# Editing an antibody against UPF0122 protein MYPE4850

A lone tryptophan in the tail of the UPF0122 protein MYPE4850, from Malacoplasma penetrans, marks one edge of a mostly helical site where acidic and hydrophobic side chains mingle. The binder facing this target is an antibody Fv. Every structure and change in binding described here is computed rather than measured.

Target sequence: MKELDLSQISLLIDFYGNLLTDKQLQNLIDYYFNDLSLSEIAANNNVSRTAIHDSIKKSKNELEQFENKLKFIYRFNLRKEIYKQIKDNNLLDQLLETEVEQLWKTK

Starting antibody: VH: QVQLVQSGAEVKKPGASVKVSCKASGYISVFDYFHWVRQAPGQGLEWMGRIYLFIDRTKYAPRLQDRVTMTRDTSTSTVYMELSSLRSEDTAVYYCAREIRYYHLYWGQGTTVTVSS VL: DVVMTQSPLSLPVTLGQPASISCKSSQSLVSFLGRTKLNWFQQRPGQSPRRLIYWASNRASGVPDRFSGSGSGTDFTLKISRVEAEDVGVYYCMQSAQSPYTFGQGTRLEIK

This is the structural model for those sequences.
């Protein structure tokens, strides 16, 4: 389960993770990136193992639905291939800034 | 909590190279990017360069571009800065700093590099 | 390179009083995205720097509201409304509008 999903779930979290609750996101990070078992996460949160399993499954499905409808990851991968072909360094640097720069504060 | 842990202090002779590591806690987002900044004893801060992770694009300060290389290892969540052809004026504390998407900036603890003849 | 000039370089202040630090850039810091790419950093004795202000006037997370930044074009100011003991350290402005990113010389704030 973990290794087959790891690269996909990482991008889903990068693009859509802030649409989840903080708890949903923390459970995903603990399971996929902090290498905690379902039982360890459940103990840390004082809930059942089944509750954690269901939370992770629901959160993953929500992330997949966001990408299915919005295609932000798909389109990002297309732009990356186009960027590799750009020879004008100033234009490329401007485009790369639009990918990493936050354009408004998040408070 | 986000933490950046840098490799330990180094003592080098002129002409040698140094490679400083900076390990991030947790996963590194494709949107994160890292700076390297150094500070000579009693002096101000000097930006050395940055690395964008999503296409591994680096930009270096022109004064250093012939001697500095910045790389990353995705599997260990670690970025590196290597400075070659060391001189006594390269004696400094070397910091990594991680820019996280929502304008959070975190600094490593610094790595002292001493170049003495 | 964009030259960043701070004044004063040494700033003794009485506890509870305001402090003001000026930073001037040799050219405009407005990026093509319309942001003024001016940052302020604090470095307490023996510590790594931390960001106080980004985009000339936005406080970074966890920074007390006694710190404020202002300015546009090439003239910028960091203000501390009431200096506290923990504010001792060196303050740097930095531009990230053009590579190489450059810092001011630093302003050492001390309690007199």
């Amino acid at each position: 389960m973990k290794e087959l999903d790891l690269s996909q779930i990482s991008l889903l979290i990068d693009f859509y993770g802030n649409l989840l609750t903080d708890k949903q996101l923390q459970n995903l990070i603990d399971y996929y990136f902090n290498d905690l078992s379902l039982s360890e996460i459940a103990a840390n949160n004082n809930v059942s193992r089944t509750a954690i399993h269901d939370s992770i499954k629901k959160s993953k499905n929500e992330l997949e639905q966001f990408e299915n409808k919005l295609k932000f990851i798909y389109r990002f991968n297309l732009r990356k291939e186009i960027y590799k072909q750009i020879k004008d360094n100033n234009l490329l640097d401007q485009l790369l800034e639009t990918e990493v720069e936050q354009l408004w504060k998040t408070k | 909590q986000v933490q950046l842990v840098q490799s330990g202090a180094e003592v080098k002779k002129p002409g040698a190279s140094v490679k400083v590591s900076c390990k991030a806690s947790g996963y590194i987002s494709v949107f994160d990017y890292f700076h390297w900044v150094r500070q000579a004893p009693g002096q101000g801060l000097e930006w050395m360069g940055r690395i964008y992770l999503f296409i591994d694009r680096t930009k270096y300060a022109p004064r250093l571009q012939d001697r500095v290389t910045m790389t990353r290892d995705t599997s260990t969540s670690t970025v590196y800065m290597e400075l070659s052809s060391l001189r006594s004026e390269d004696t400094a504390v070397y910091y990594c700093a991680r820019e996280i998407r929502y304008y959070h900036l975190y600094w490593g603890q610094g790595t002292t590099v001493t170049v003495s003849s | 390179d964009v030259v960043m000039t701070q004044s004063p370089l040494s700033l003794p202040v009485t506890l509870g009083q305001p402090a003001s630090i000026s930073c001037k850039s040799s050219q405009s810091l407005v990026s093509f995205l319309g942001r003024t790419k001016l940052n302020w950093f604090q470095q307490r004795p023996g510590q790594s720097p931390r960001r106080l202000i980004y985009w000339a006037s936005n406080r970074a997370s966890g920074v007390p509201d006694r710190f404020s930044g202002s300015g546009s074009g090439t003239d910028f100011t960091l203000k501390i409304s009431r200096v506290e003991a923990e504010d001792v350290g060196v303050y740097y402005c930095m531009q990230s509008a053009q590579s190489p990113y450059t810092f001011g010389q630093g302003t050492r704030l001390e309690i007199k």

Numbering runs sequentially along each chain, not by an antibody scheme. Each candidate is made from the parent, the best design so far.

## 1. Heavy-chain V30I and light-chain R35W

Heavy-chain V30 rests against target L11 and F76, while light-chain R35 hydrogen-bonds to the backbone of target L103. In this variant, predicted recognition of the target equals the parent's, so neither edit is kept.

I30 repeats the valine's contacts, and W35 exchanges the hydrogen bond for packing against target E101, Q102 and T106, perhaps an even trade.

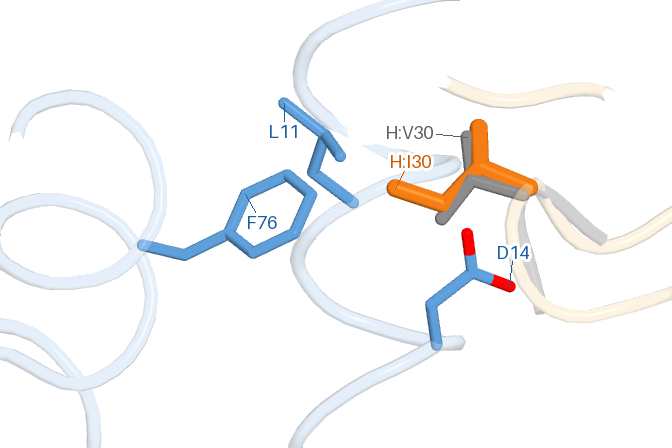
Heavy-chain V30I, with the old side chain gray, the new one orange, and target L11, D14 and F76 blue. The close-ups each come from a single predicted structure, whose polar contacts are dashed; only those that persist from model to model count as bonds in the text.

## 2. Heavy-chain R101S and light-chain W55Y

Heavy-chain R101 grazes target D14 and Q102, and light-chain W55 lies along target Q102 through K105. In the presence of both edits, predicted binding appears unaffected, and the parent stays.

S101 hydrogen-bonds to target Q102, and Y55 to target E101. These bonds may just offset the lost tryptophan packing.

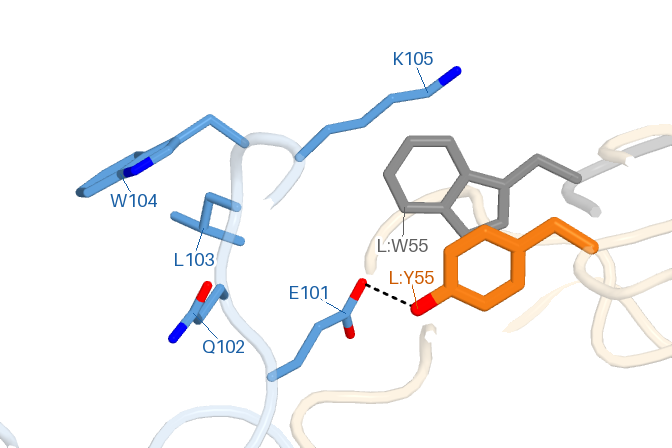
Light-chain W55Y beside target E101 through K105.

## 3. Heavy-chain R57Y and light-chain R35H

Heavy-chain R57 touches target L92 and L96 and forms a salt bridge with D93. Light-chain R35 bonds to the target's L103 backbone. With these edits, the binder ends up binding better in the prediction, and both carry forward.

Y57 keeps the leucine contacts and hydrogen-bonds to D93, which also gains a salt bridge from heavy-chain R50. H35 retains its backbone bond and adds packing against L103. Either edit could be responsible.

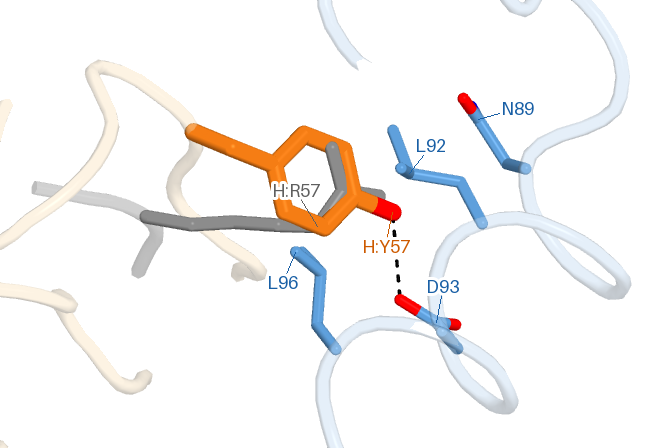
Heavy-chain R57Y among target N89, L92, D93 and L96.

## 4. Heavy-chain F54E

Heavy-chain F54 nestles among target F76, K80, L96, E99 and V100. In the F54E variant, modelled recognition matches that of the parent, which stays.

The glutamate touches only F76 and K80 but forms a salt bridge with the lysine. Charge pairing plausibly compensates for the missing ring.

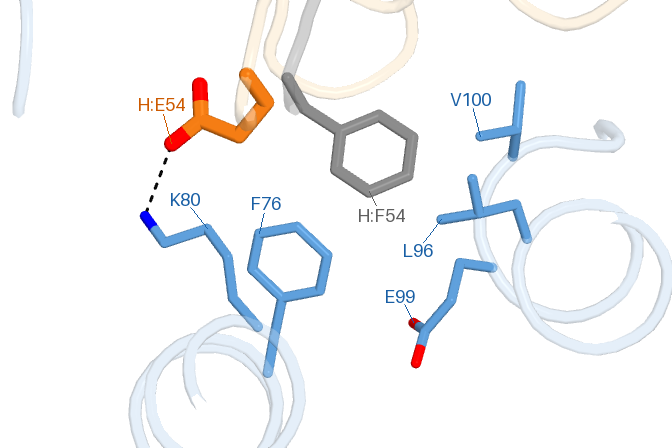
Heavy-chain F54E with target F76, K80, L96, E99 and V100.

## 5. Heavy-chain Y52F, F54E and Y102P

Heavy-chain Y52 contacts target L96 and V100, F54 sits as just described, and Y102 brushes target N18, Q102 and T106. With all three edits present, predicted binding appears slightly enhanced, making this the parent.

F52 preserves its packing without the hydroxyl, E54 again pairs with target K80, and P102 meets target Q102. Proline may stiffen the CDR-H3 loop, but its contribution is not isolated.

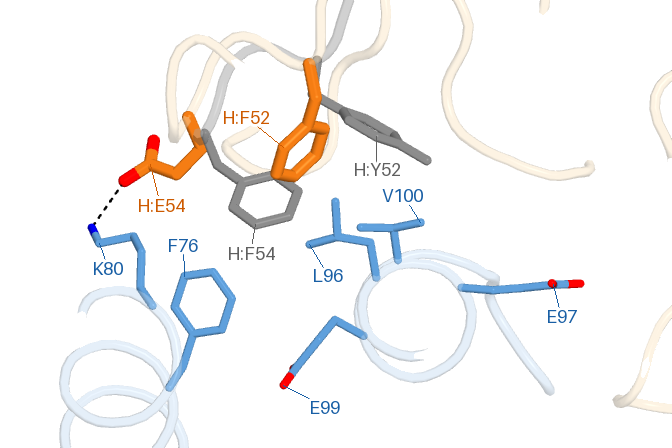
Heavy-chain F54E and Y52F near target F76, K80, L96 and V100.

## 6. Heavy-chain I55L and P102Y

Heavy-chain I55 leans on target K80, K84 and L96, and P102 on target Q102. As for these edits, the binder is predicted to bind about as well as before, and neither is kept.

L55 adds target Y83, while Y102 reaches target E97, V100 and E101. Other packing is lost, including heavy-chain Y33 against target V100, which may cancel the gains.

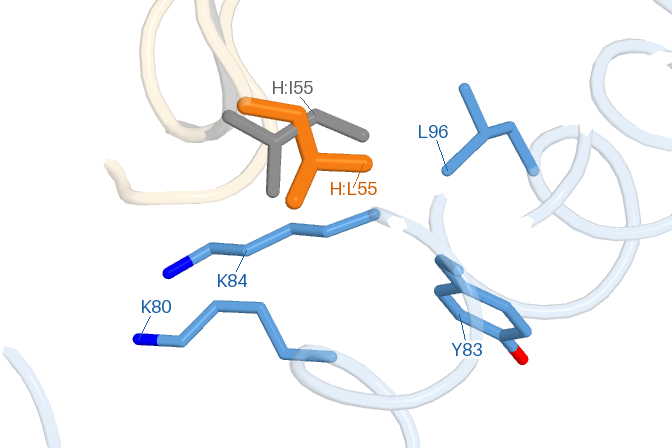
Heavy-chain I55L with target K80, Y83, K84 and L96.

## 7. Heavy-chain R50Y and I55M

Heavy-chain R50 pairs with target D93, and I55 touches target K80, K84 and L96. In this variant, predicted recognition is poorer than in the parent, so both edits are dropped.

Y50 scarcely reaches D93, and M55 adds target Y83. Meanwhile heavy-chain F31 shifts away from target F15 and E99. A bulky ring at 50 or a flexible methionine at 55 might unsettle neighbouring loops, but the effects cannot be separated.

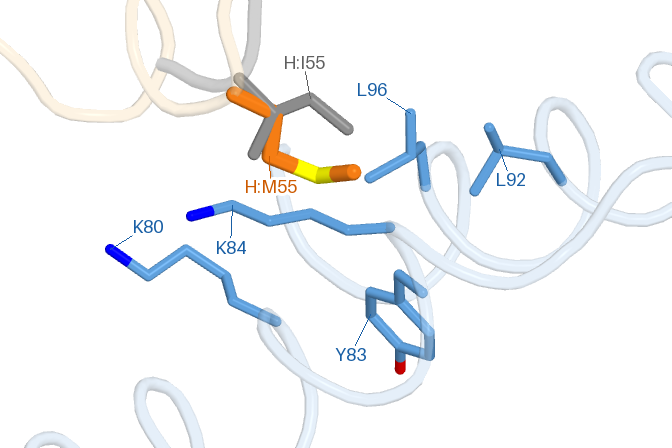
Heavy-chain I55M with target K80, Y83, K84, L92 and L96.

## 8. Heavy-chain R50H

This edit replaces only heavy-chain R50, a salt-bridge partner of target D93. In the presence of R50H, computed binding appears slightly enhanced, and the edit is kept.

H50 makes no lasting target contact, so that bridge seems dispensable. Heavy-chain V30 gains packing against target F76. A compact residue at 50 may be easier to accommodate, though the contacts do not clearly explain the gain.

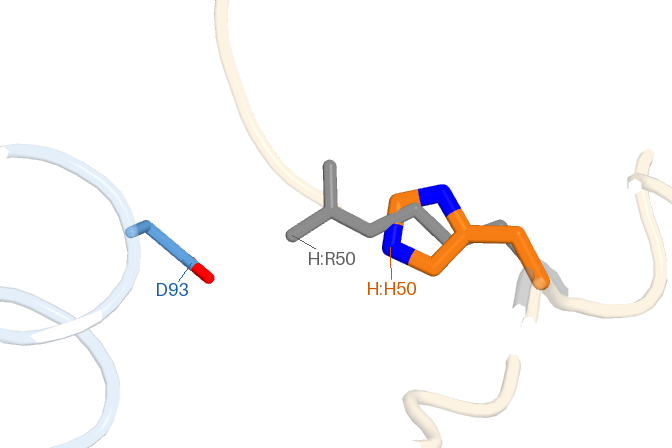
Heavy-chain R50H and target D93.

## 9. Light-chain S31N

Light-chain S31 has no persistent contact with the target. As for S31N, the binder ends up with about the same predicted affinity, and the parent stays.

The asparagine only skims target E97, probably too lightly to matter.

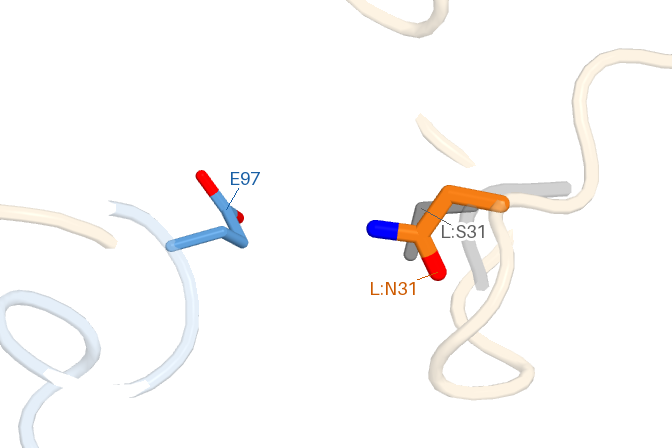
Light-chain S31N and target E97.

## 10. Heavy-chain I55L and light-chain S31N

Heavy-chain I55 still meets target K80, K84 and L96, while light-chain S31 lacks a steady partner. In the double variant, expected recognition equals the parent's, and neither edit is retained.

L55 again picks up target Y83, and N31 grazes target E97. Exchanging one leucine isomer for the other seems to change little here.

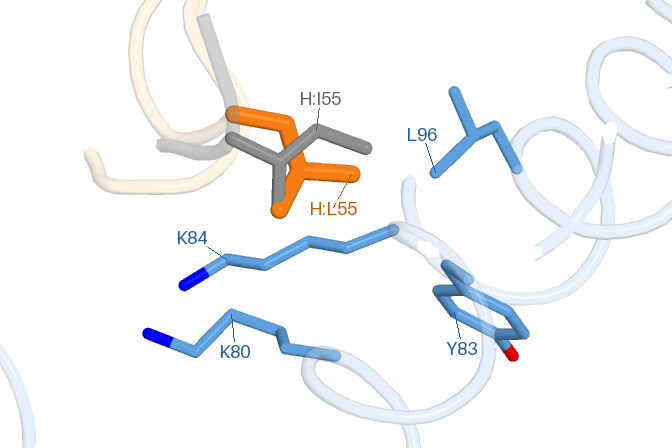
Heavy-chain I55L facing target K80, Y83, K84 and L96.

## 11. Heavy-chain Y57R

Heavy-chain Y57 covers target N89, L92, D93 and L96, hydrogen-bonding to D93. With arginine restored, predicted binding appears unaffected, so tyrosine stays.

R57 touches L92, hydrogen-bonds to N89 and forms a salt bridge with D93. Both residues apparently work by combining reach with a polar tip. This hints that light-chain R35H mattered in candidate 3, although the surroundings have since changed.

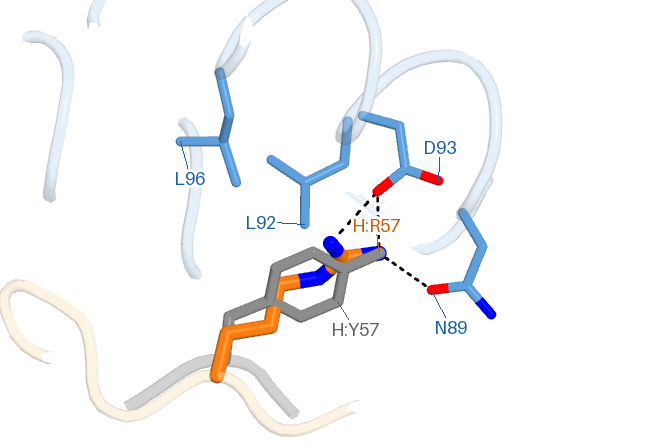
Heavy-chain Y57R among target N89, L92, D93 and L96.

## 12. Heavy-chain Y57L

Leucine now replaces the same tyrosine, which spans target N89, L92, D93 and L96. As for Y57L, the binder ends up binding worse in the model, and the edit is discarded.

L57 retains only L92. Unlike tyrosine or arginine, it is short and cannot hydrogen-bond to D93, which likely explains the loss.

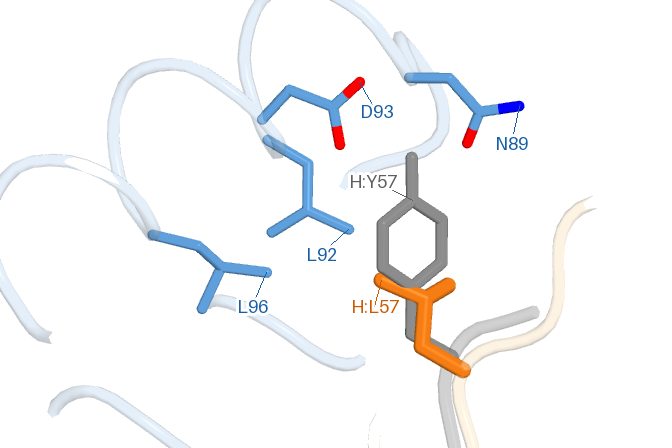
Heavy-chain Y57L among target N89, L92, D93 and L96.

## 13. Light-chain F32Q

Light-chain F32 lies against target Q94, E97 and T98. In the F32Q variant, predicted recognition is level with that of the parent, which stays.

Glutamine keeps only Q94, suggesting that the ring gains little from this polar surface.

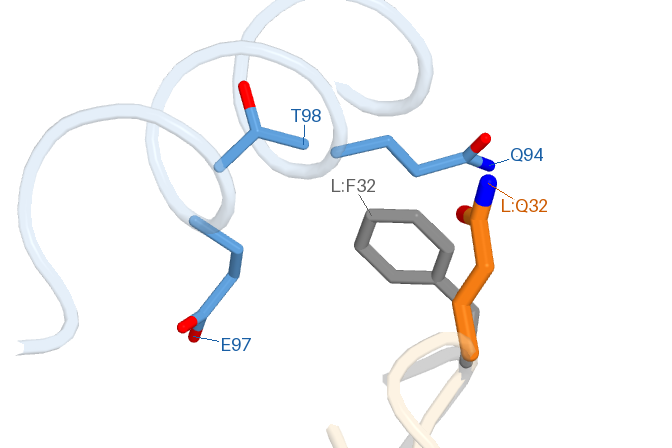
Light-chain F32Q with target Q94, E97 and T98.

## 14. Heavy-chain V30I and F52Y, light-chain L33K

Heavy-chain V30 touches target L11, D14 and F76, and F52 touches target L96 and V100. Light-chain L33 meets target E97. In the presence of these edits, modelled binding appears unchanged, and none carries forward.

I30 swaps target L11 for F15, and Y52 packs as before. K33 adds a salt bridge with target E101 and a bond to the E97 backbone. Losses elsewhere, including heavy-chain S29's bond to target D14, may offset these additions.

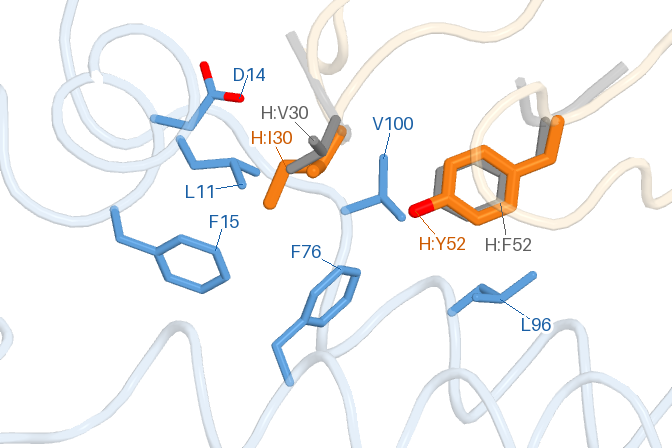
Heavy-chain V30I and F52Y with target L11, D14, F15, F76, L96 and V100.

## 15. Heavy-chain I55L and R101G

Heavy-chain I55 contacts target K80, K84 and L96. Heavy-chain R101 pairs with target E97, touches E101 and shares a backbone hydrogen bond with Q102. With these edits, the binder ends up with better predicted binding, and both are kept.

L55 adds target Y83, while G101 only brushes target V100 and L103. Elsewhere, heavy-chain Y27 gains target W104. Earlier candidates containing I55L were neutral, so glycine is the likelier contributor, perhaps letting CDR-H3 resettle, but it is never tested alone.

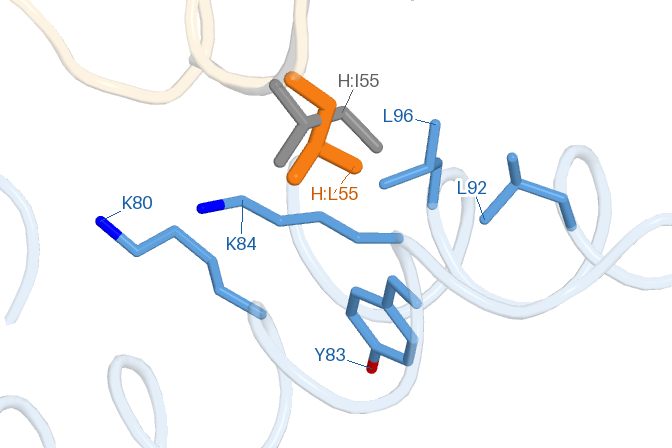
Heavy-chain I55L with target K80, Y83, K84, L92 and L96.

## What the predictions favor

Candidate 15 is the best overall, with a confidently modelled interface and far better predicted binding than the start. It carries heavy-chain R50H, Y52F, F54E, I55L, R57Y, R101G and Y102P, plus light-chain R35H.

Final antibody: VH: QVQLVQSGAEVKKPGASVKVSCKASGYISVFDYFHWVRQAPGQGLEWMGHIFLELDYTKYAPRLQDRVTMTRDTSTSTVYMELSSLRSEDTAVYYCAREIGPYHLYWGQGTTVTVSS VL: DVVMTQSPLSLPVTLGQPASISCKSSQSLVSFLGHTKLNWFQQRPGQSPRRLIYWASNRASGVPDRFSGSGSGTDFTLKISRVEAEDVGVYYCMQSAQSPYTFGQGTRLEIK

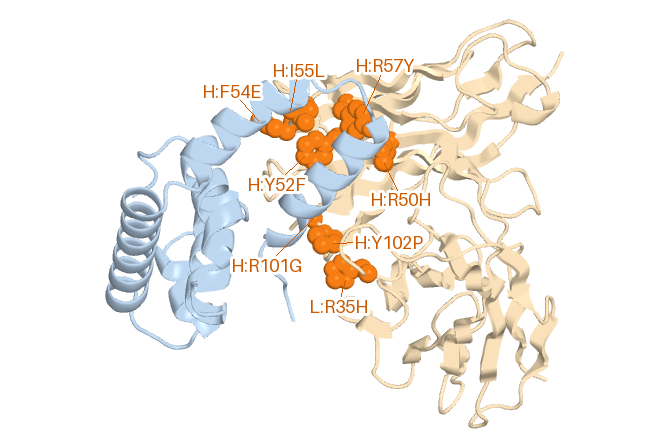
The whole final complex, with the target pale blue, the binder pale orange, and side chains that differ from the start as orange spheres.

The heavy chain carries most of the modelled interface. Its Y27, S29 and V30 backbone hydrogen-bond to target D14, while its V30 and F31 supply hydrophobic cover for target F15 and F76. Heavy-chain Y103 and H104 follow the target's tail, and light-chain S31, H35 and K37 offer polar partners to target E97 and E101.

On the heavy chain, the predictions favor a long, polar-tipped residue at 57 for target D93, with either tyrosine or arginine serving. They accept phenylalanine or tyrosine at 52 against target L96, phenylalanine or glutamate at 54 beside target K80, and a branched hydrophobic residue at 55. They lean slightly toward histidine at 50 and, less certainly, toward glycine and proline at 101 and 102 and histidine at light-chain 35.

They disfavor leucine at heavy-chain 57 and the pairing of heavy-chain Y50 with M55. Nor do they reliably reward extra salt bridges: despite the site's many acidic residues, two improving candidates each give one up.